The target is a GIY-YIG domain-containing protein from unclassified Chloroflexota, and the sequence may cover only one domain of it: MQFFVYILLNPDNRFYIGQTSDLQLRLQRHNEGKVISTKSRRPWKLVYSEQFDTRSEAISRERQLKRLKSKKALQALVAQ
The binder is a nanobody, which starts from this sequence: QVQLVESGGGLVQAGGSLRLSCAASGRTSSIGVMGWFRQAPGKEREFVAAIILSGGTTYYADSVKGRFTISRDNAKNTVYLQMNSLKPEDTAVYYCAAVRLSDDDVEEDDFQYWGQGTQVTVSS

Backbone model:
Amino acid sequence: MQFFVYILLNPDNRFYIGQTSDLQLRLQRHNEGKVISTKSRRPWKLVYSEQFDTRSEAISRERQLKRLKSKKALQALVAQ
Amino acid sequence: QVQLVESGGGLVQAGGSLRLSCAASGRTSSIGVMGWFRQAPGKEREFVAAIILSGGTTYYADSVKGRFTISRDNAKNTVYLQMNSLKPEDTAVYYCAAVRLSDDDVEEDDFQYWGQGTQVTVSS
């Protein structure tokens, strides 16, 4: 089973960081308004992802990315 | 096992205010998110507001943003919904709901525990 950390971008240039085992379904759920944290700022575009073999690796990476206090650091990661 | 009990509903004139309360009991340490949904007659239940209990982050439906405020008192295991500038279209049964602690983002379909509901009626 594959796990993903992902970054979404909305039209106001806000980033959202999450983890999931089904990237396409999770993006669909965000844009259907089913996810409470992202519902009000739709639409969302997937702009970055990393794949992992275990959920614990994905959760660890998600936490690392969320600790970044710099929009510039996230922008640089997404641009590569 | 978690029980949720709402209170504070009633009849109010348009432009008025009400404050709803939801008290949680039972295994409340397992709850990560609490929130409010509402259902008007003949309509589907819709999300209103939620609060992440650990950090206090709040989320609102677009239709209530700026008028409703969700807040918490963790010592009492209680959340509140302050409803200001009420409109006739806010008339509904308001349900308190909760989600267990999880590593995943909370979706509207994840709410597992539900209160009995409290009627809010806004007259024109």
Every structure and every binding effect described here is a computational prediction; none has been measured.

In trial 1, the Asp104Glu/Glu107Met/Phe111Gln variant of this binder is predicted to be weaker than the template, meaning the best design so far, here the starting design. All three swaps lie in CDR3. In the template, Asp104 hydrogen-bonds to target Gln19 and forms a salt bridge with Arg55, Glu107 forms salt bridges with Arg26 and Arg29 while packing against Arg29, Lys34 and Val35, and Phe111 rests on Ile36. The variant has no reliably modelled pose, so its new contacts are unknown. Losing the negative charge of Glu107 beside two arginines may contribute, but the trial cannot separate the three swaps. The template stays as it is.

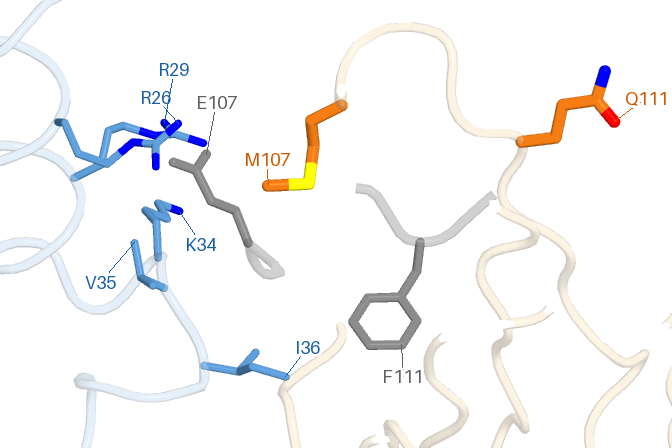
Close-up of Glu107Met and Phe111Gln laid onto the earlier design's pose, with the old side chains in gray, the new ones in orange and target residues Arg26, Arg29, Lys34, Val35 and Ile36 in blue. These views use one predicted model apiece and draw its polar contacts as dashes; the text goes by what most predictions agree on, which may be fewer bonds.

In trial 2, Glu107Trp should, in silico, lower affinity for the target. This swap tests the CDR3 position on its own. The template's Glu107 pairs with target Arg26 and Arg29 and also lies against Arg29, Lys34 and Val35. With tryptophan the model does not settle on a trustworthy placement, so no replacement contacts can be listed. A likely reason for the loss is charge: tryptophan is large and aromatic but cannot form a salt bridge with either arginine. The template is again kept.

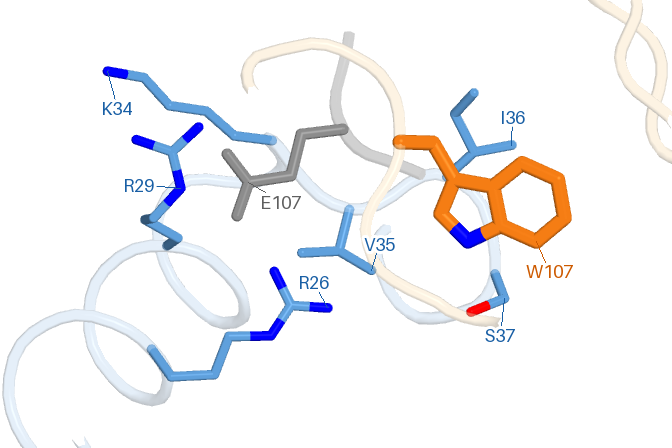
Close-up of Glu107Trp, with target residues Arg26, Arg29, Lys34, Val35, Ile36 and Ser37.

In trial 3, Tyr59Pro is predicted to be roughly binding-neutral. Residue 59 is in CDR2, where the template's tyrosine packs against target Ile36 and Ser37. Proline keeps contact with both residues, and the framework residue Phe47 additionally comes to rest on Lys39. The preserved packing is consistent with the flat outcome, and suggests that the tyrosine's ring and hydroxyl are not essential here in this background. With no clear advantage, the swap is not carried forward.

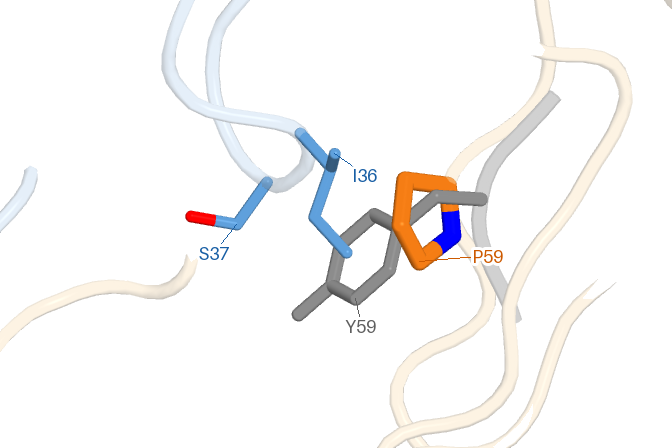
Close-up of Tyr59Pro, with target residues Ile36 and Ser37.

In trial 4, the Asp105Gln variant's affinity for the target is estimated to be higher than that of the template. In CDR3, Asp105 hydrogen-bonds to and packs on target Tyr16 and forms a salt bridge with Arg26, but its negative charge also sits close to that of Glu62. Gln105 hydrogen-bonds through its side chain to the backbone of Gln19, through its own backbone to Arg26, and also to Glu62. Its neighbors shift too. Asp104 gives up Gln19 and Arg55 for backbone hydrogen bonds to Tyr16 and Ser37, while Asp103 leaves Ile59 and now lies near Glu62. The gain plausibly reflects the neutral amide, which can bond with Glu62 where aspartate would be repelled. Asp105Gln is carried into the template.

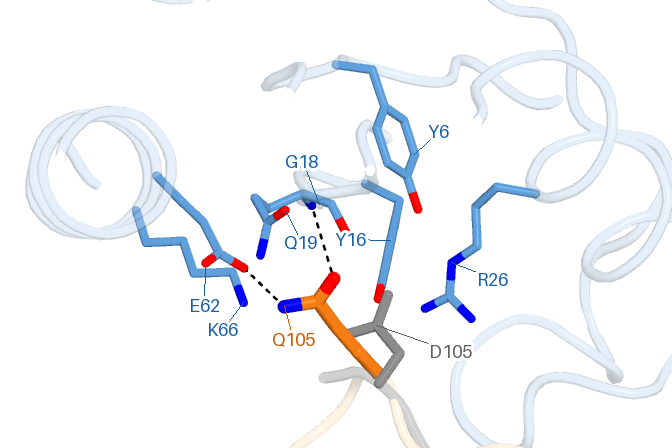
Close-up of Asp105Gln, with target residues Tyr6, Tyr16, Gly18, Gln19, Arg26, Glu62 and Lys66.

In trial 5, following Leu101Ile/Val106Ala/Glu108Tyr, the modelled binder–target complex shows improved binding. All three positions are in CDR3. Residue 101 has no steady target contact before or after. Ala106 keeps the backbone-to-backbone hydrogen bond with target Ile36 but loses valine's packing on it. At 108, the backbone pairing with Lys34 also survives, while glutamate's salt bridge with Lys39 gives way to tyrosine packing across Lys34, Ile36 and Lys39. Phe47 loses its contact with Ile36. The broad aromatic surface of Tyr108 may outweigh the lost charge pair, though the swaps are not tested separately. All three enter the template.

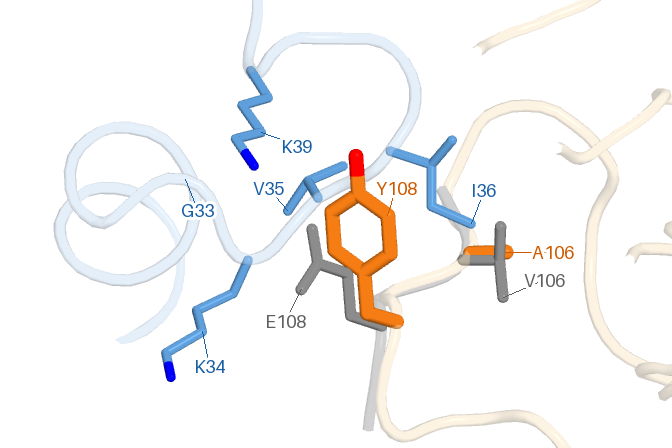
Close-up of Glu108Tyr and Val106Ala, with target residues Gly33, Lys34, Val35, Ile36 and Lys39.

In trial 6, introducing Tyr59Asp/Tyr108Ser/Asp109Gly is predicted to lower binding to the target by a wide margin. In the template, Tyr59 of CDR2 covers target Ile36 and Ser37, Tyr108 of CDR3 packs on Lys34, Ile36 and Lys39 besides its backbone bond to Lys34, and Asp109, also in CDR3, forms a salt bridge with Arg29. The variant's pose is too uncertain to show what replaces these contacts. The swaps remove two aromatic rings and one charge partner, a plausible basis for a large loss, but the share of each is unresolved. The template is unchanged.

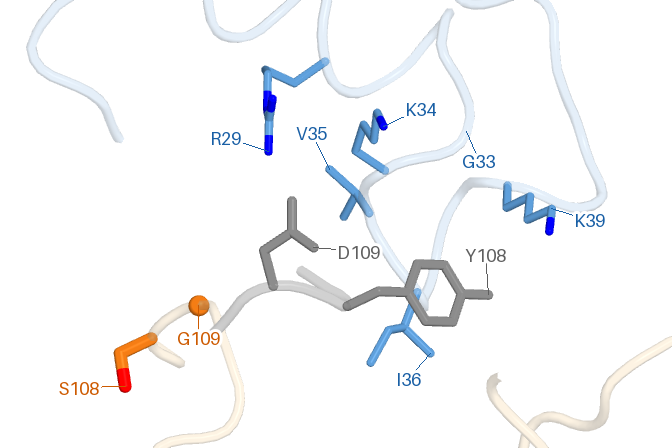
Close-up of Tyr108Ser and Asp109Gly laid onto the earlier design's pose, with target residues Arg29, Gly33, Lys34, Val35, Ile36 and Lys39.

In trial 7, the Tyr108Ile variant of this binder is predicted to be a weaker binder than the template. This CDR3 swap leaves the backbone hydrogen bond with target Lys34 in place, but the side chain now packs only on Lys34, without reaching Ile36 or Lys39. Elsewhere Phe47 regains Ile36 and Asp104 comes to lie against Tyr16, which does not appear to compensate. The probable reason is size and shape: isoleucine is greasy but smaller than tyrosine and has no ring to spread over the neighboring residues. Tyr108 remains in the template.

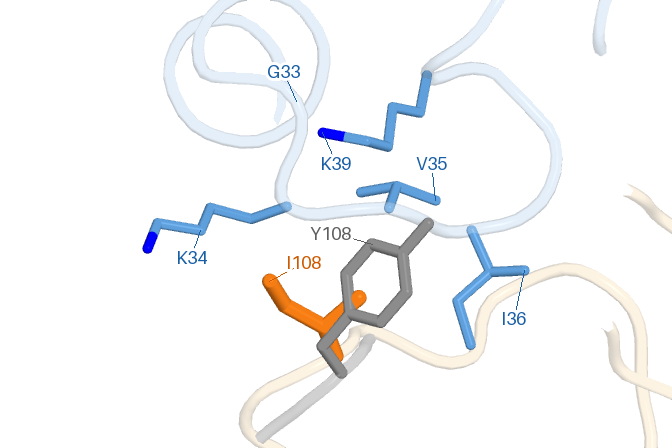
Close-up of Tyr108Ile, with target residues Gly33, Lys34, Val35, Ile36 and Lys39.

In trial 8, Asp104Tyr should, in silico, lower affinity for the target substantially. In the template, this CDR3 aspartate forms a salt bridge with target Lys66 and makes backbone hydrogen bonds to Tyr16 and Ser37, although it also sits near the like-charged Glu62. The tyrosine variant yields no dependable pose, so the fate of the backbone bonds is unclear. Tyrosine has no negative charge to offer Lys66 and is much bulkier than aspartate, and either property could account for the loss. Asp104 stays.

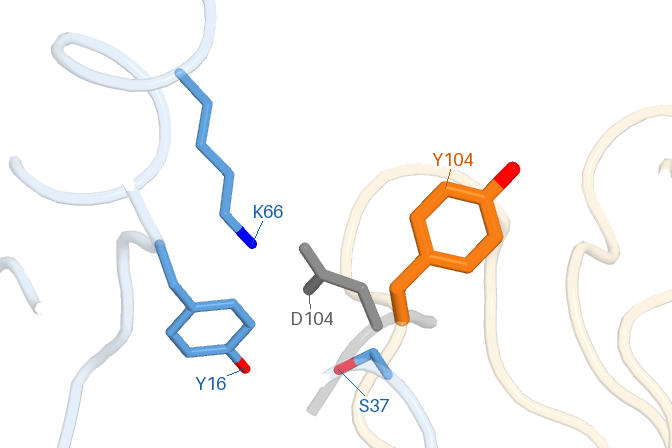
Close-up of Asp104Tyr, with target residues Tyr16, Ser37 and Lys66.

In trial 9, Phe111Met is predicted to be about neutral for binding. Near the end of CDR3, the template's Phe111 packs on target Ile36. Methionine, also nonpolar but without a ring, makes only a marginal contact with the same residue. Since most of this packing can go without a clear predicted penalty, the phenylalanine probably contributes little at this edge of the interface. The swap is not adopted, and Phe111 remains.

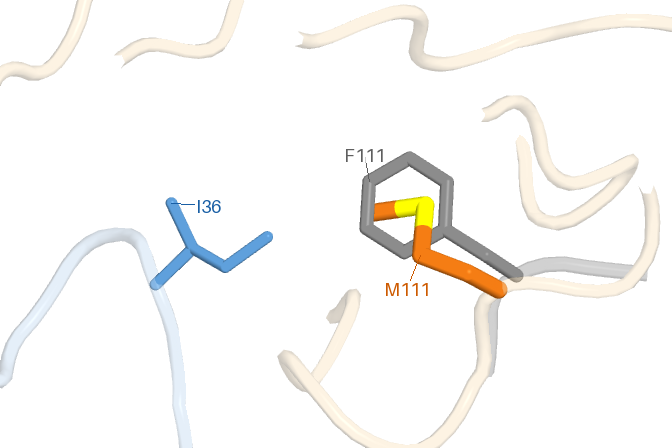
Close-up of Phe111Met, with target residue Ile36.

In trial 10, the Tyr59Asn variant's affinity for the target is estimated to be lower than that of the template. At this CDR2 position, tyrosine packs on target Ile36 and Ser37, whereas asparagine keeps only the contact with Ile36. Asparagine is smaller and more polar, so it probably offers less nonpolar surface to Ile36 and its surroundings. Proline, tried here in an earlier template, held both contacts and came out about even, which fits that reading. Tyr59 is retained.

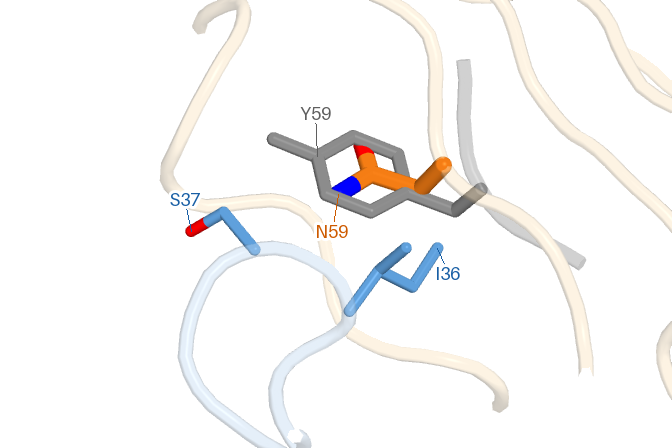
Close-up of Tyr59Asn, with target residues Ile36 and Ser37.

In trial 11, following Arg100Asn, the modelled binder–target complex shows improved binding. Residue 100 is in CDR3 but has no steady contact with the target as either arginine or asparagine. The one recorded change is nearby, where Asp104 now packs on target Tyr16 in addition to its other contacts. The contacts therefore explain the gain only in part. One possibility is that removing a positive charge from the loop eases repulsion from a target surface rich in arginine and lysine. Asn100 joins the template.

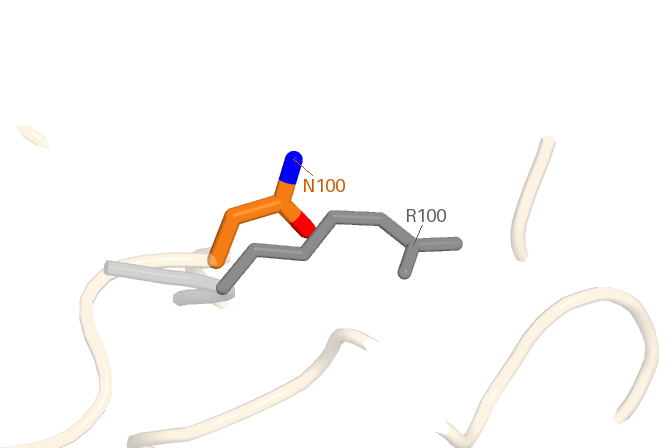
Close-up of Arg100Asn, where no target residue is close enough to be drawn.

In trial 12, introducing Tyr108Trp is predicted to lower binding to the target severely. The template's Tyr108 combines a backbone hydrogen bond to target Lys34 with side-chain packing on Lys34, Ile36 and Lys39. Tryptophan is aromatic as well, yet the model finds no convincing pose for it. Its larger ring system may simply not fit the space that tyrosine occupies, so aromatic character alone does not seem sufficient at this CDR3 position. Tyr108 is kept.

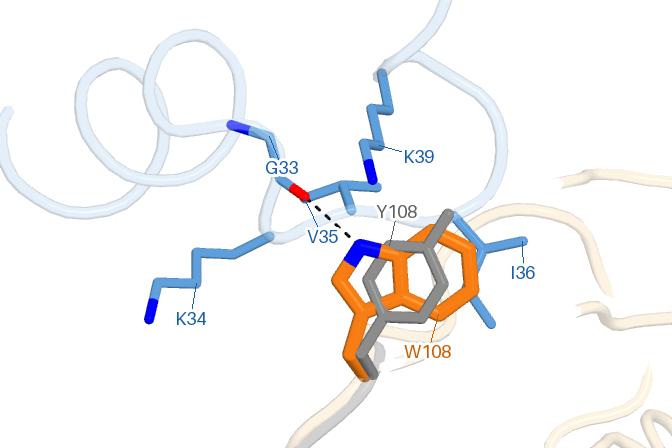
Close-up of Tyr108Trp, with target residues Gly33, Lys34, Val35, Ile36 and Lys39.

In trial 13, the Val33Ile variant of this binder is predicted to be about the same as the template in binding. Residue 33 belongs to CDR1 and has no steady target contact before or after the swap. Isoleucine is only slightly larger than valine and equally nonpolar, so a small effect is unsurprising at a position away from the interface. The template keeps Val33.

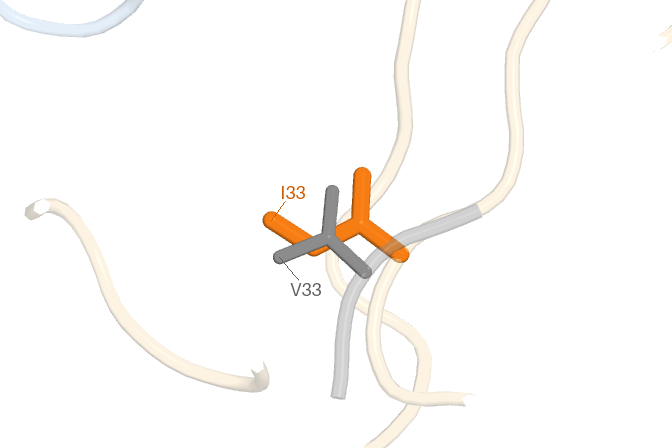
Close-up of Val33Ile, where no target residue is close enough to be drawn.

In trial 14, Val33Ile/Val99Thr/Ser102Asp should, in silico, raise affinity for the target. Position 33 is in CDR1, and 99 and 102 are in CDR3. None of the three residues has a steady target contact in either version, so the contacts do not explain the gain. Val33Ile alone is about neutral in this same template, which points toward Val99Thr, Ser102Asp or a combined effect. The added negative charge of Asp102 could favor a basic target surface at a distance, but this is not isolated. All three swaps are carried forward.

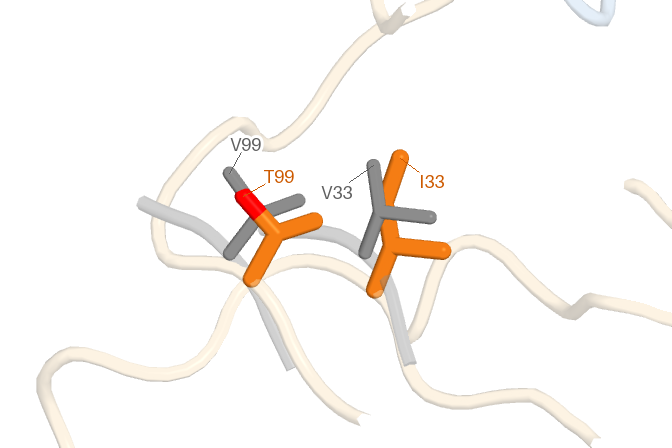
Close-up of Val33Ile and Val99Thr, where no target residue is close enough to be drawn.

In trial 15, Asp104Phe is predicted to be a heavy loss for binding. The template's Asp104 forms a salt bridge with target Lys66, packs on Tyr16 and makes backbone hydrogen bonds to Tyr16 and Ser37. No firm pose emerges with phenylalanine, so its contacts cannot be compared. As with tyrosine at this CDR3 position, the swap replaces a small, charged side chain with a large ring that cannot pair with Lys66, which likely underlies the similar outcome. Asp104 stays in the template.

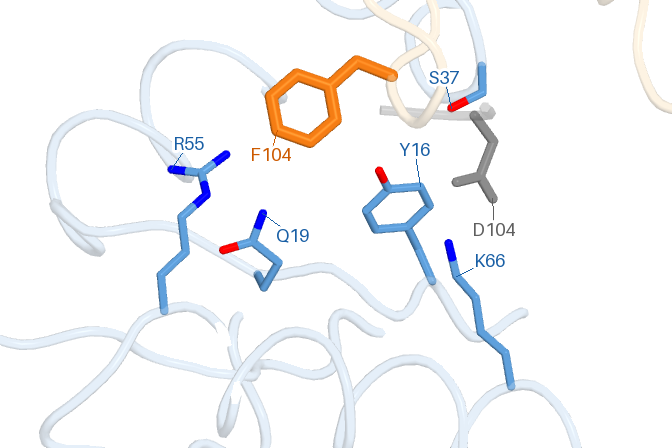
Close-up of Asp104Phe laid onto the earlier design's pose, with target residues Tyr16, Gln19, Ser37, Arg55 and Lys66.

In trial 16, the Tyr59Ala/Ala106Ile/Glu107Gln variant's affinity for the target is estimated to be far lower than that of the template. Tyr59 packs on target Ile36 and Ser37, Ala106 pairs backbone to backbone with Ile36, and Glu107 bridges to Arg26 and Arg29 while lying against Arg29, Lys34 and Val35. The model cannot place the variant with confidence. Glutamine is close to glutamate in size but uncharged, so weaker pairing with the arginines is one likely factor; the other two swaps may matter as well. None is adopted.

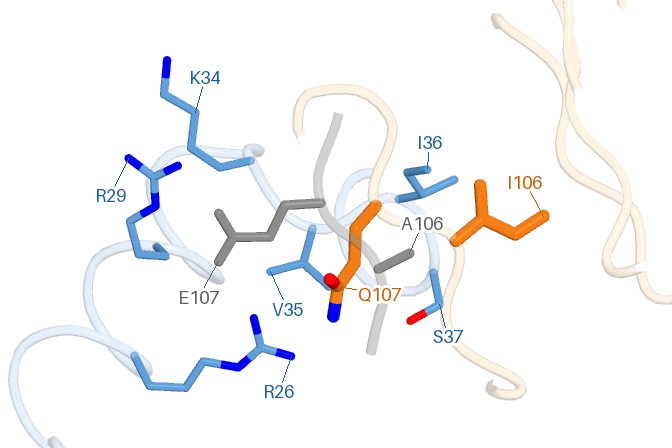
Close-up of Glu107Gln and Ala106Ile laid onto the earlier design's pose, with target residues Arg26, Arg29, Lys34, Val35, Ile36 and Ser37.

In trial 17, following Tyr59Phe/Asp104Ala/Tyr108Asn, the modelled binder–target complex shows strongly impaired binding. The template's Tyr59 covers target Ile36 and Ser37, Asp104 pairs with Lys66 and touches Tyr16, and Tyr108 packs on Lys34, Ile36 and Lys39. The variant's pose is unresolved. Phenylalanine retains a ring at 59, whereas alanine removes the charge at 104 and asparagine removes the ring at 108, so the latter two look like the likelier sources of loss, though the trial does not separate them. The template is left as it stands.

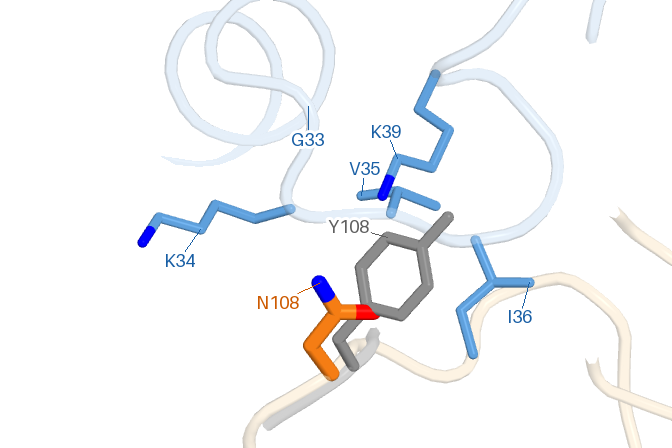
Close-up of Tyr108Asn, with target residues Gly33, Lys34, Val35, Ile36 and Lys39.

The best design overall is therefore the template set in trial 14. It carries Val33Ile, Val99Thr, Arg100Asn, Leu101Ile, Ser102Asp, Asp105Gln, Val106Ala and Glu108Tyr, and is predicted to bind far better than the starting design: QVQLVESGGGLVQAGGSLRLSCAASGRTSSIGIMGWFRQAPGKEREFVAAIILSGGTTYYADSVKGRFTISRDNAKNTVYLQMNSLKPEDTAVYYCAATNIDDDQAEYDDFQYWGQGTQVTVSS

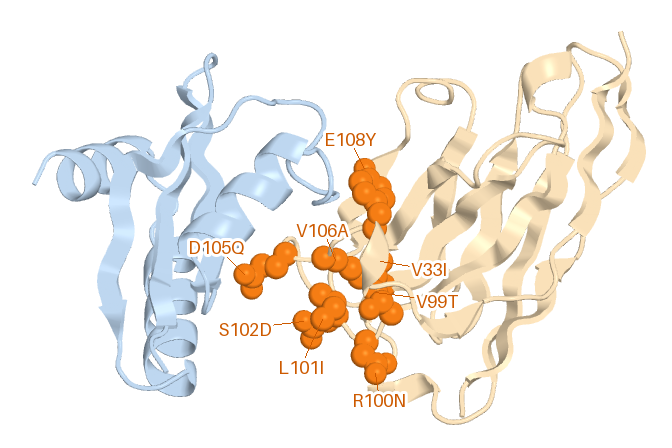
The whole final complex, with the target in pale blue, the binder in pale orange and the side chains that differ from the start as orange spheres.

Taken together, the predictions favor a binder whose CDR3 matches a target surface of mixed character: basic at Arg26, Arg29, Lys34, Lys39 and Lys66, acidic at Glu62, and nonpolar at Ile36. Position 107 appears to need a negative charge for Arg26 and Arg29, since tryptophan alone is worse, and methionine and glutamine both appear in losing combinations. Position 104 favors a small acidic side chain facing Lys66; tyrosine and phenylalanine are each much worse there. Position 105, close to Glu62, favors neutral, hydrogen-bonding glutamine over aspartate.

Position 108 favors tyrosine, which spreads over Lys34, Ile36 and Lys39. Isoleucine reaches less and tryptophan may be too large, while serine and asparagine appear only in losing combinations. At 59 in CDR2, the predictions favor keeping the packing on Ile36 and Ser37: proline does so at no clear cost, and asparagine does not. Position 111 tolerates methionine. Asp109 pairs with Arg29 and is reasonably kept, although its only swap came with others. Alanine at 106 keeps the backbone pairing with Ile36, but its own effect is untested.

Away from direct contact, removing the positive charge at 100 is favored, and the combined changes at 33, 99 and 102 help for reasons the contacts do not show. The main things to avoid are losing the acidic side chains that face the target's arginines and lysines, placing a negative charge at 105 beside Glu62, and putting bulky rings at 104 or 107.